# Mutations in an antibody Fv modelled against a HicB family antitoxin

The target is a type II toxin-antitoxin system HicB family antitoxin from Chloroflexota.

Target sequence: MMNSAVALDEAVIPVTVDYLEQDRVYKVSCPMLPGCHAWGRTLDAAIQAMPDNVRAMIAARLANGSPVPTSLAHLRADTRLVIRVVPA

Starting Fv, numbered sequentially along each chain: VH: EVQLQQSGPELVKPGASVKISCKASGYTFKDYYMNWVKQSHGKSLEWIGNIDPEDGYTSYNQKFKGKATLTVDKSSTTAYMELRSLTSEDSAVYYCTRNIVNLGPLEYWGQGTTLTVSS VL: DIVMTQSHKFMSTSVGDRVSITCKASQDIKYDLAWYQQKPGQSPKLLIYSADLRHTGVPDRFTGSGSGTDFTFTISSVQAEDLAVYYCQQYHIFKVTFGGGTKLEIK

Modelled complex:
């Protein structure tokens, strides 16, 4: 049994990254939440916008009765979202 | 409460320029792109472009490059669109509109500014 | 550009009826689709995004479905106040585009 109560205040959100060359913008998308993405002129800007977009998408899905992955359905308001870039 | 208040209707002559304003309130202005959309009578909505209010960086629909110039004034939380070399094809209602936090859906809309270009 | 097509420019219905409006994308846009309502003399109002998620405060009678290229917007029981033009919009790429609109007329 791990004593990690402080460490449990984080949730890791995997994202994929696309660079749209015609628009010269990054699109960071969360595969766990279809339609959840953020745009940014830099990768850092797109990543920094994702925590708010993820929380908004979760709230919208719960209000609509739409699927939310179990790991995300019970996030506390003070849980820190850590964005991890993964391969597409 | 988020509000986008646009300047009033414009009646202008061909060849002139016009500058439409969009005063934003109820949110942190620098954190959201401001978009502009054209609606011609009897036609659909067309995205003109957007501006990042933090540093003034703009992205334009190719159709509107050279026609529209987007700017912001952070101190007054106001976005502007200038349309130049006006023709009758520019007669339309123009909206400023804000995304859901860097998402594509356009959540808040100004009331629209009617531009009439007439001899 | 991604072209959004609404094949019906006009639709006529009666209060209490179920009506569906279609929208087709020229390429796969996955779920990156929004629906807007524009009542006469008003600005567009966001109703649905992510193909099927109602925006805050939007009544349950408005639903969206579909993915990829074929999308449907449905009003389950039309009300008199639903007289409007309905637009679909893709945001799969940074340059967003709109469908031509479908005007819903209430008899």
């Amino acid at each position: 049994m791990m004593n990690s109560a402080v460490a449990l205040d984080e949730a890791v959100i995997p994202v994929t990254v696309d660079y749209l060359e015609q628009d010269r913008v990054y699109k960071v998308s969360c595969p766990m939440l279809p339609g959840c993405h953020a745009w940014g002129r830099t990768l850092d800007a797109a990543i920094q916008a994702m925590p708010d977009n993820v929380r908004a998408m979760i709230a919208a899905r719960l209000a609509n009765g739409s699927p939310v992955p179990t790991s995300l359905a019970h996030l506390r308001a003070d849980t820190r979202l850590v964005i991890r870039v993964v391969p597409a | 409460e988020v509000q986008l208040q646009q300047s009033g209707p414009e009646l202008v002559k061909p060849g002139a320029s016009v500058k439409i304003s969009c005063k934003a309130s109820g949110y942190t202005f620098k954190d959201y792109y401001m978009n502009w959309v054209k609606q011609s009578h009897g036609k659909s909505l067309e995205w003109i472009g957007n501006i990042d209010p933090e540093d003034g960086y703009t992205s334009y629909n190719q159709k509107f490059k050279g026609k529209a110039t987007l700017t912001v004034d952070k101190s007054s939380t106001t976005a502007y669109m200038e349309l130049r070399s006006l023709t009758s094809e520019d007669s339309a209602v123009y909206y400023c509109t804000r995304n859901i936090v860097n998402l594509g859906p356009l959540e808040y809309w100004g009331q629209g500014t009617t531009l009439t270009v007439s001899s | 550009d991604i072209v959004m097509t609404q094949s019906h420019k006009f639709m006529s219905t009666s209060v209490g009826d179920r009506v569906s409006i279609t929208c087709k994308a020229s390429q796969d846009i996955k779920y990156d689709l929004a629906w807007y309502q524009q009542k006469p003399g008003q600005s567009p109002k966001l109703l649905i995004y992510s193909a099927d998620l109602r925006h805050t405060g939007v009544p349950d009678r408005f639903t969206g479905s579909g993915s990829g290229t074929d999308f449907t917007f449905t009003i389950s029981s039309v009300q008199a106040e639903d007289l409007a033009v309905y637009y679909c919009q893709q945001y799969h790429i940074f340059k967003v585009t709109f469908g031509g609109g479908t005007k819903l007329e209430i008899k």

All structures and binding outcomes described here are computed, and none is measured.

## Heavy L to M at position 103, light Y to D at position 91

This pair is favored by the calculation and becomes the working design. In CDR-H3, M103 keeps the leucine's contact with target H37 and also reaches target N53. In CDR-L3, D91 hydrogen-bonds to H37 where tyrosine lay against it. Either mutation could supply the gain.

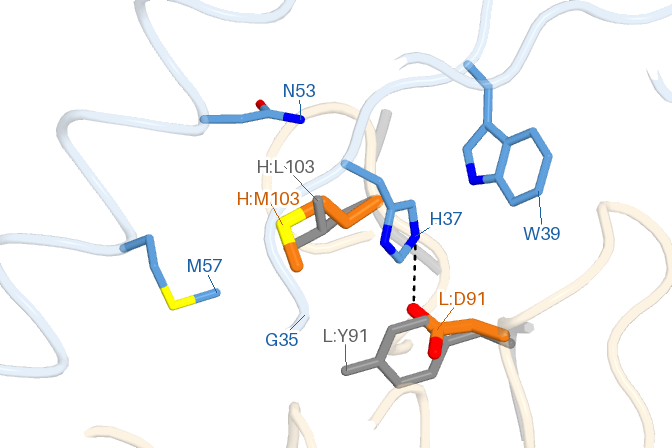
Heavy M103 and light D91 replace L103 and Y91 near target H37 and N53, with old side chains gray, new ones orange and target residues blue. Here and below, any dashes link polar atoms that lie close in one sampled model; a bond that most other predictions lack is treated as absent in the text.

## Light D to L at position 32

A much weaker binder is expected, so the working design stands. The CDR-L1 aspartate forms a salt bridge with target K27, whereas leucine rests against target G35. Light D91 also loses its hydrogen bond. Nonpolar contact appears a poor substitute for charge pairing here.

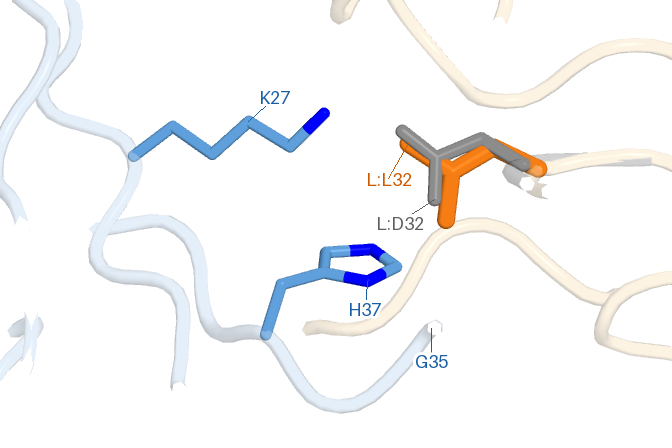
Light L32 replaces D32 near target K27, G35 and H37.

## Heavy N to Q at position 102

The mutation is predicted to be deleterious and is dropped. This CDR-H3 asparagine contacts target W39 and A49, hydrogen-bonding to the W39 backbone and, through its own backbone, to target N53. Glutamine retains only the A49 contact, although heavy M103 now meets W39. The longer side chain probably misplaces the amide.

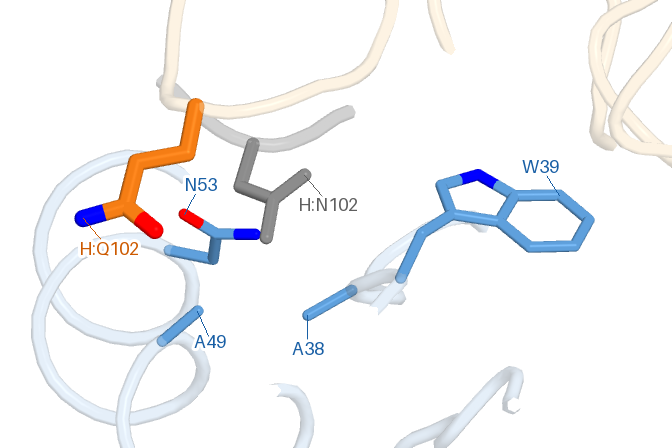
Heavy Q102 replaces N102 near target W39, A49 and N53.

## Heavy D to N at positions 52 and 55

The calculation strongly disfavors this design, which is discarded. Both CDR-H2 aspartates form salt bridges with target R41, and neither asparagine holds a stable contact. CDR-H3 contacts also rearrange. Since asparagine nearly preserves aspartate's shape, the missing charge is the likely cause.

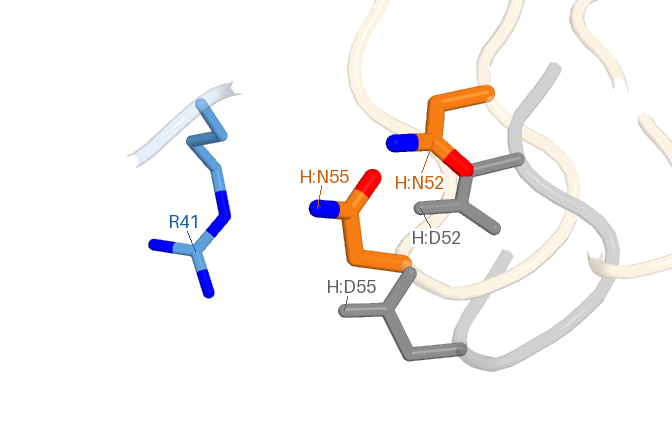
Heavy N52 and N55 replace the aspartates near target R41.

## Heavy N to G at position 102, light R to T at position 54

Predicted binding is much weaker, and neither mutation is kept. Glycine makes a backbone hydrogen bond with target W39 but loses the asparagine's other contacts, and heavy V101 leaves target N53. In CDR-L2, T54 preserves the backbone bond to target N64 and adds further hydrogen bonding there. Position 102 is therefore the likelier culprit, though it is not isolated.

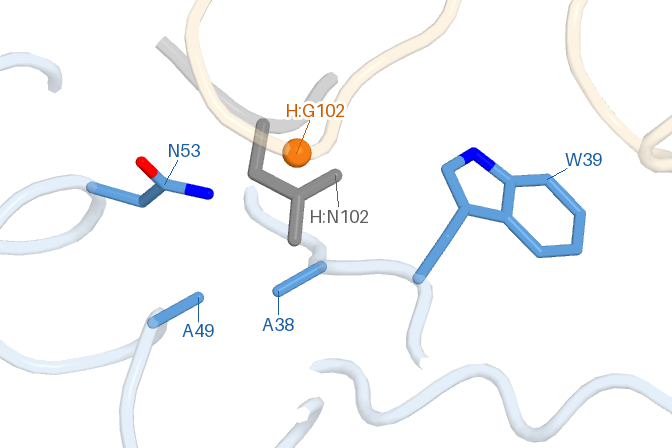
Heavy G102 replaces N102 near target W39, A49 and N53.

## Heavy D to L at position 55, light D to N at position 32

This combination is predicted to be strongly deleterious and is set aside. Heavy L55 loses the salt bridge to target R41, as does the unchanged heavy D52. Light N32 only grazes target K27, and light D91 loses its hydrogen bond. With both charged sites disrupted, the cost cannot be apportioned.

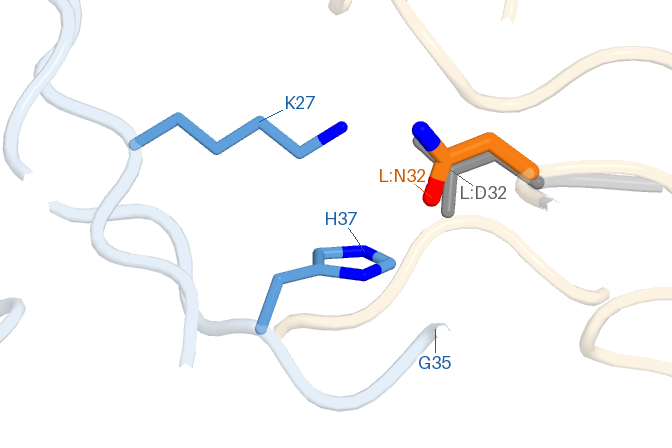
Light N32 replaces D32 near target K27, G35 and H37.

## Light D to E at position 52, light L to Q at position 53

The pair is predicted to be neutral, leaving the working design unchanged. Either acid at position 52 only brushes target N64. Q53 keeps the leucine's contacts with target M57 and R61 but loses N64, while light S50 gains a hydrogen bond to the backbone of target G35. This part of CDR-L2 seems to tolerate an uncharged polar residue.

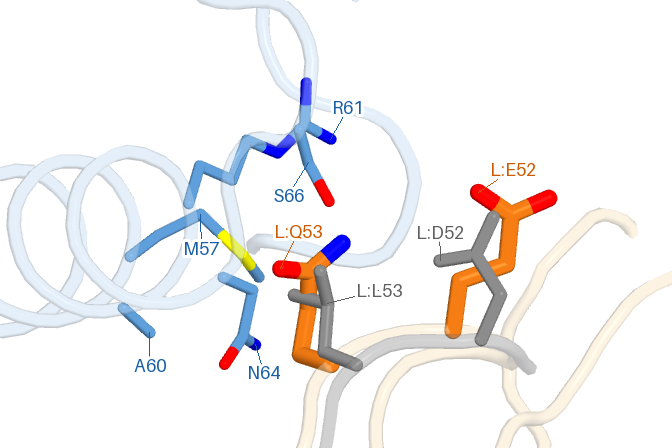
Light E52 and Q53 replace D52 and L53 near target M57, R61 and N64.

## Light I to T at position 93, light F to Y at position 94

The design is expected to be a stronger binder, and both CDR-L3 mutations are carried forward. Like isoleucine, T93 makes only marginal contact with target L20 and W39. Y94 sits against target D23, V25 and W39, as phenylalanine does. These unchanged contacts do not explain the gain.

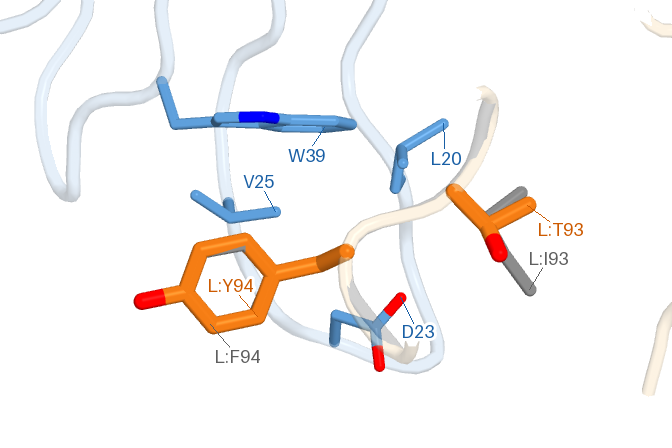
Light T93 and Y94 replace I93 and F94 near target L20, D23, V25 and W39.

## Light D to H at position 91, light Y to I at position 94

These mutations are strongly disfavored by the calculation and are not retained. H91 loses the aspartate's hydrogen bond to target H37, merely skimming it and target K27. I94 keeps the tyrosine's neighbors but lacks its broad ring. Either change may contribute, and heavy N102 also loses its bond to target N53.

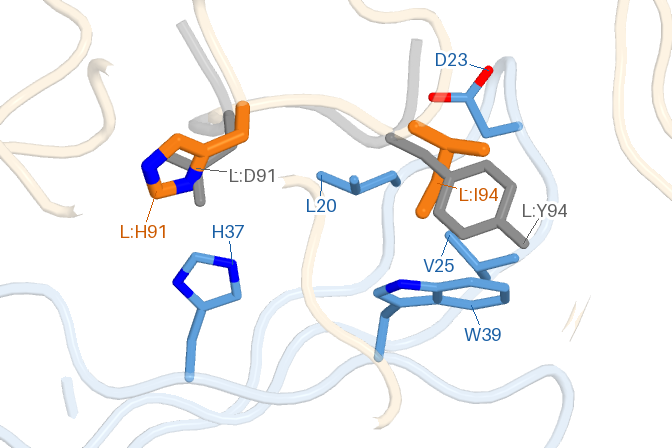
Light H91 and I94 replace D91 and Y94 near target H37, V25 and W39.

## Heavy D to N at position 55, heavy Y to E at position 57

A far weaker binder is predicted, so the working design stays. N55 loses its salt bridge to target R41, as does heavy D52, and E57 scarcely reaches the arginine that tyrosine lies against. Moving the acid along CDR-H2 apparently fails to compensate, despite a new hydrogen bond from heavy S59 to R41.

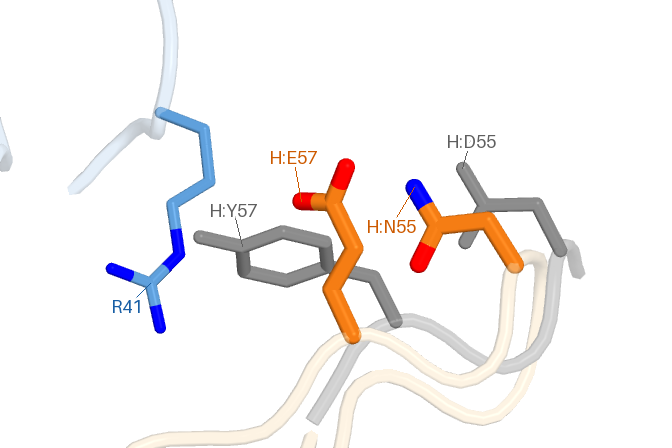
Heavy N55 and E57 replace D55 and Y57 near target R41.

## Heavy V to L at position 101

This mutation is predicted to be beneficial and joins the working design. Leucine, like valine, rests against target N53. Heavy N102 now bonds to N53 through its side chain instead of its backbone and leaves target A49. The heavy G104 backbone gains a hydrogen bond to target H37, while light D91 loses its own. The larger residue may seat CDR-H3 better.

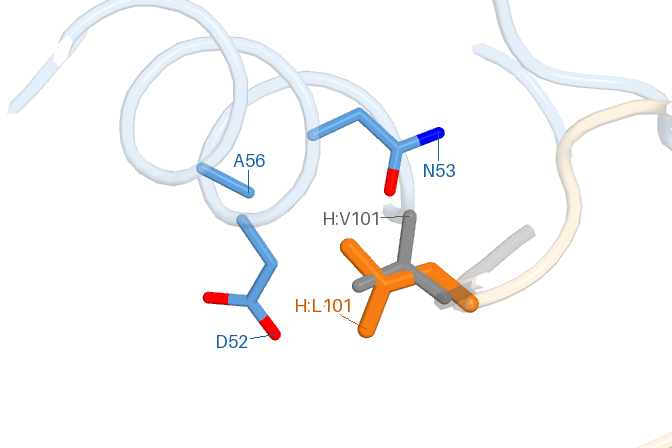
Heavy L101 replaces V101 near target D52, N53 and A56.

## Heavy Y to E at position 57, light Y to P at position 94

The calculation disfavors this pair, and it is dropped. Heavy E57 trades tyrosine's packing for a salt bridge with target R41, and light P94 still contacts target D23, V25 and W39. Lost aromatic surface at either site may outweigh the added charge pair.

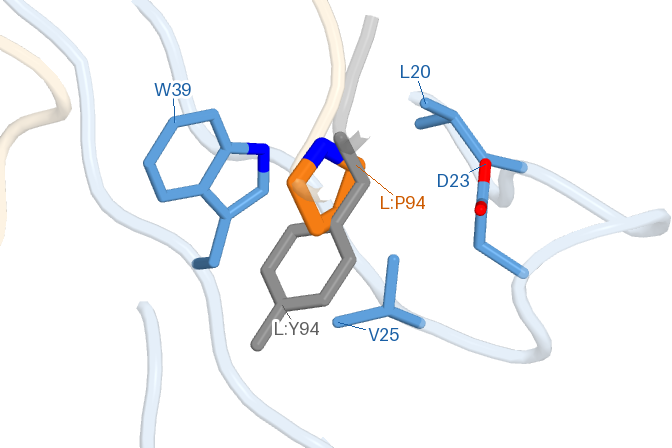
Light P94 replaces Y94 near target D23, V25 and W39.

## Light D to Y at position 52, light Y to V at position 94

Weaker binding is expected, and neither mutation is adopted. Y52 lies against target R61 and hydrogen-bonds to it, whereas aspartate only brushes target N64. V94 keeps the tyrosine's neighbors and adds a backbone bond to target D23. These gains do not explain the decline, which may reflect the missing ring at position 94 or accompanying shifts in CDR-H3.

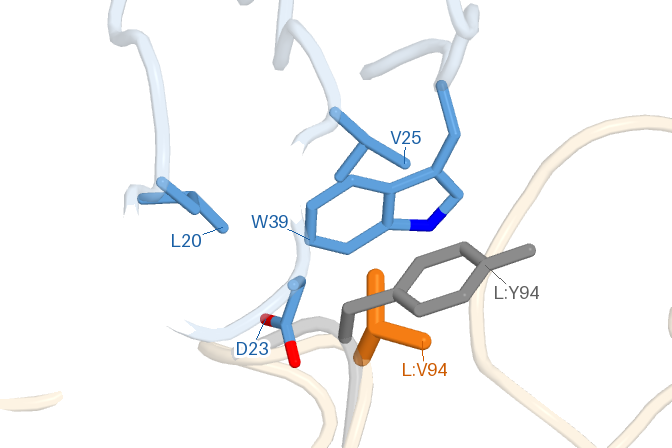
Light V94 replaces Y94 near target D23, V25 and W39.

## Heavy M to A at position 103

The predicted effect is neutral, and methionine is retained. Alanine still touches target H37 but no longer reaches target N53. Light D91 regains hydrogen bonding to H37 as heavy G104 loses it. A long side chain seems dispensable here.

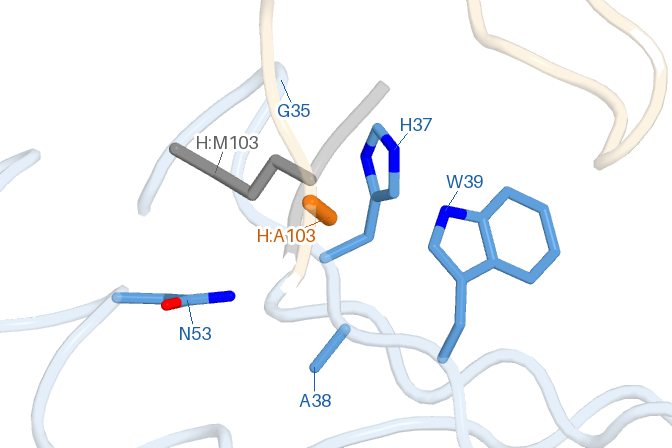
Heavy A103 replaces M103 near target H37 and N53.

## Light L to R at position 53

This design is expected to be a much weaker binder and is rejected. Arginine loses the leucine's contacts with target M57 and N64 and places a positive charge beside target R61. Since glutamine is tolerated in an earlier pair, repulsion is a likelier cause than polarity alone.

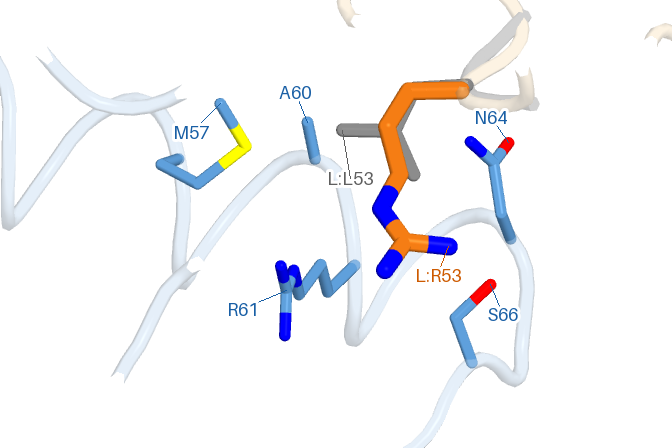
Light R53 replaces L53 near target M57, R61 and N64.

## The best design and what the predictions favor

The best design carries heavy L101 and M103 with light D91, T93 and Y94. It is strongly favored over the starting Fv, and its interface is predicted with confidence.

Final sequence: VH: EVQLQQSGPELVKPGASVKISCKASGYTFKDYYMNWVKQSHGKSLEWIGNIDPEDGYTSYNQKFKGKATLTVDKSSTTAYMELRSLTSEDSAVYYCTRNILNMGPLEYWGQGTTLTVSS VL: DIVMTQSHKFMSTSVGDRVSITCKASQDIKYDLAWYQQKPGQSPKLLIYSADLRHTGVPDRFTGSGSGTDFTFTISSVQAEDLAVYYCQQDHTYKVTFGGGTKLEIK

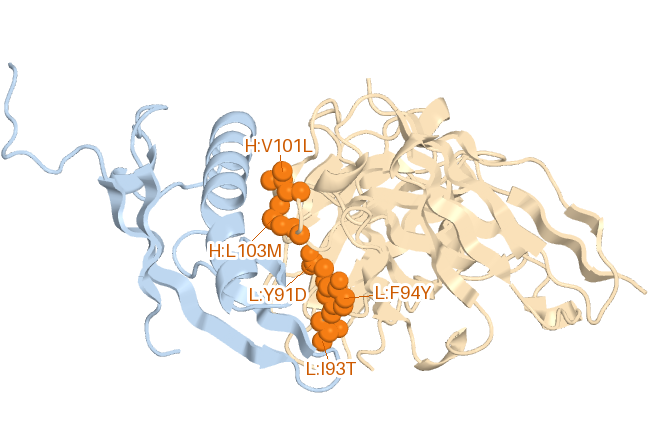
The final complex, with the target pale blue, the binder pale orange and side chains that differ from the start as orange spheres.

The predictions favor acids facing the target's basic residues: heavy D52 and D55 at R41, with heavy Y57 alongside, and light D32 at K27. In CDR-H3, they favor leucine at position 101 against target N53 and asparagine at position 102 bonding to the target W39 backbone, while position 103 accepts methionine or alanine. An aromatic residue appears preferable at light position 94, against target V25 and W39, although it is never varied alone. Light position 53 suits an uncharged side chain beside target M57 and R61. The changes to avoid are neutralizing the salt-bridging aspartates, lengthening or removing the heavy N102 side chain, and placing a positive charge next to target R61.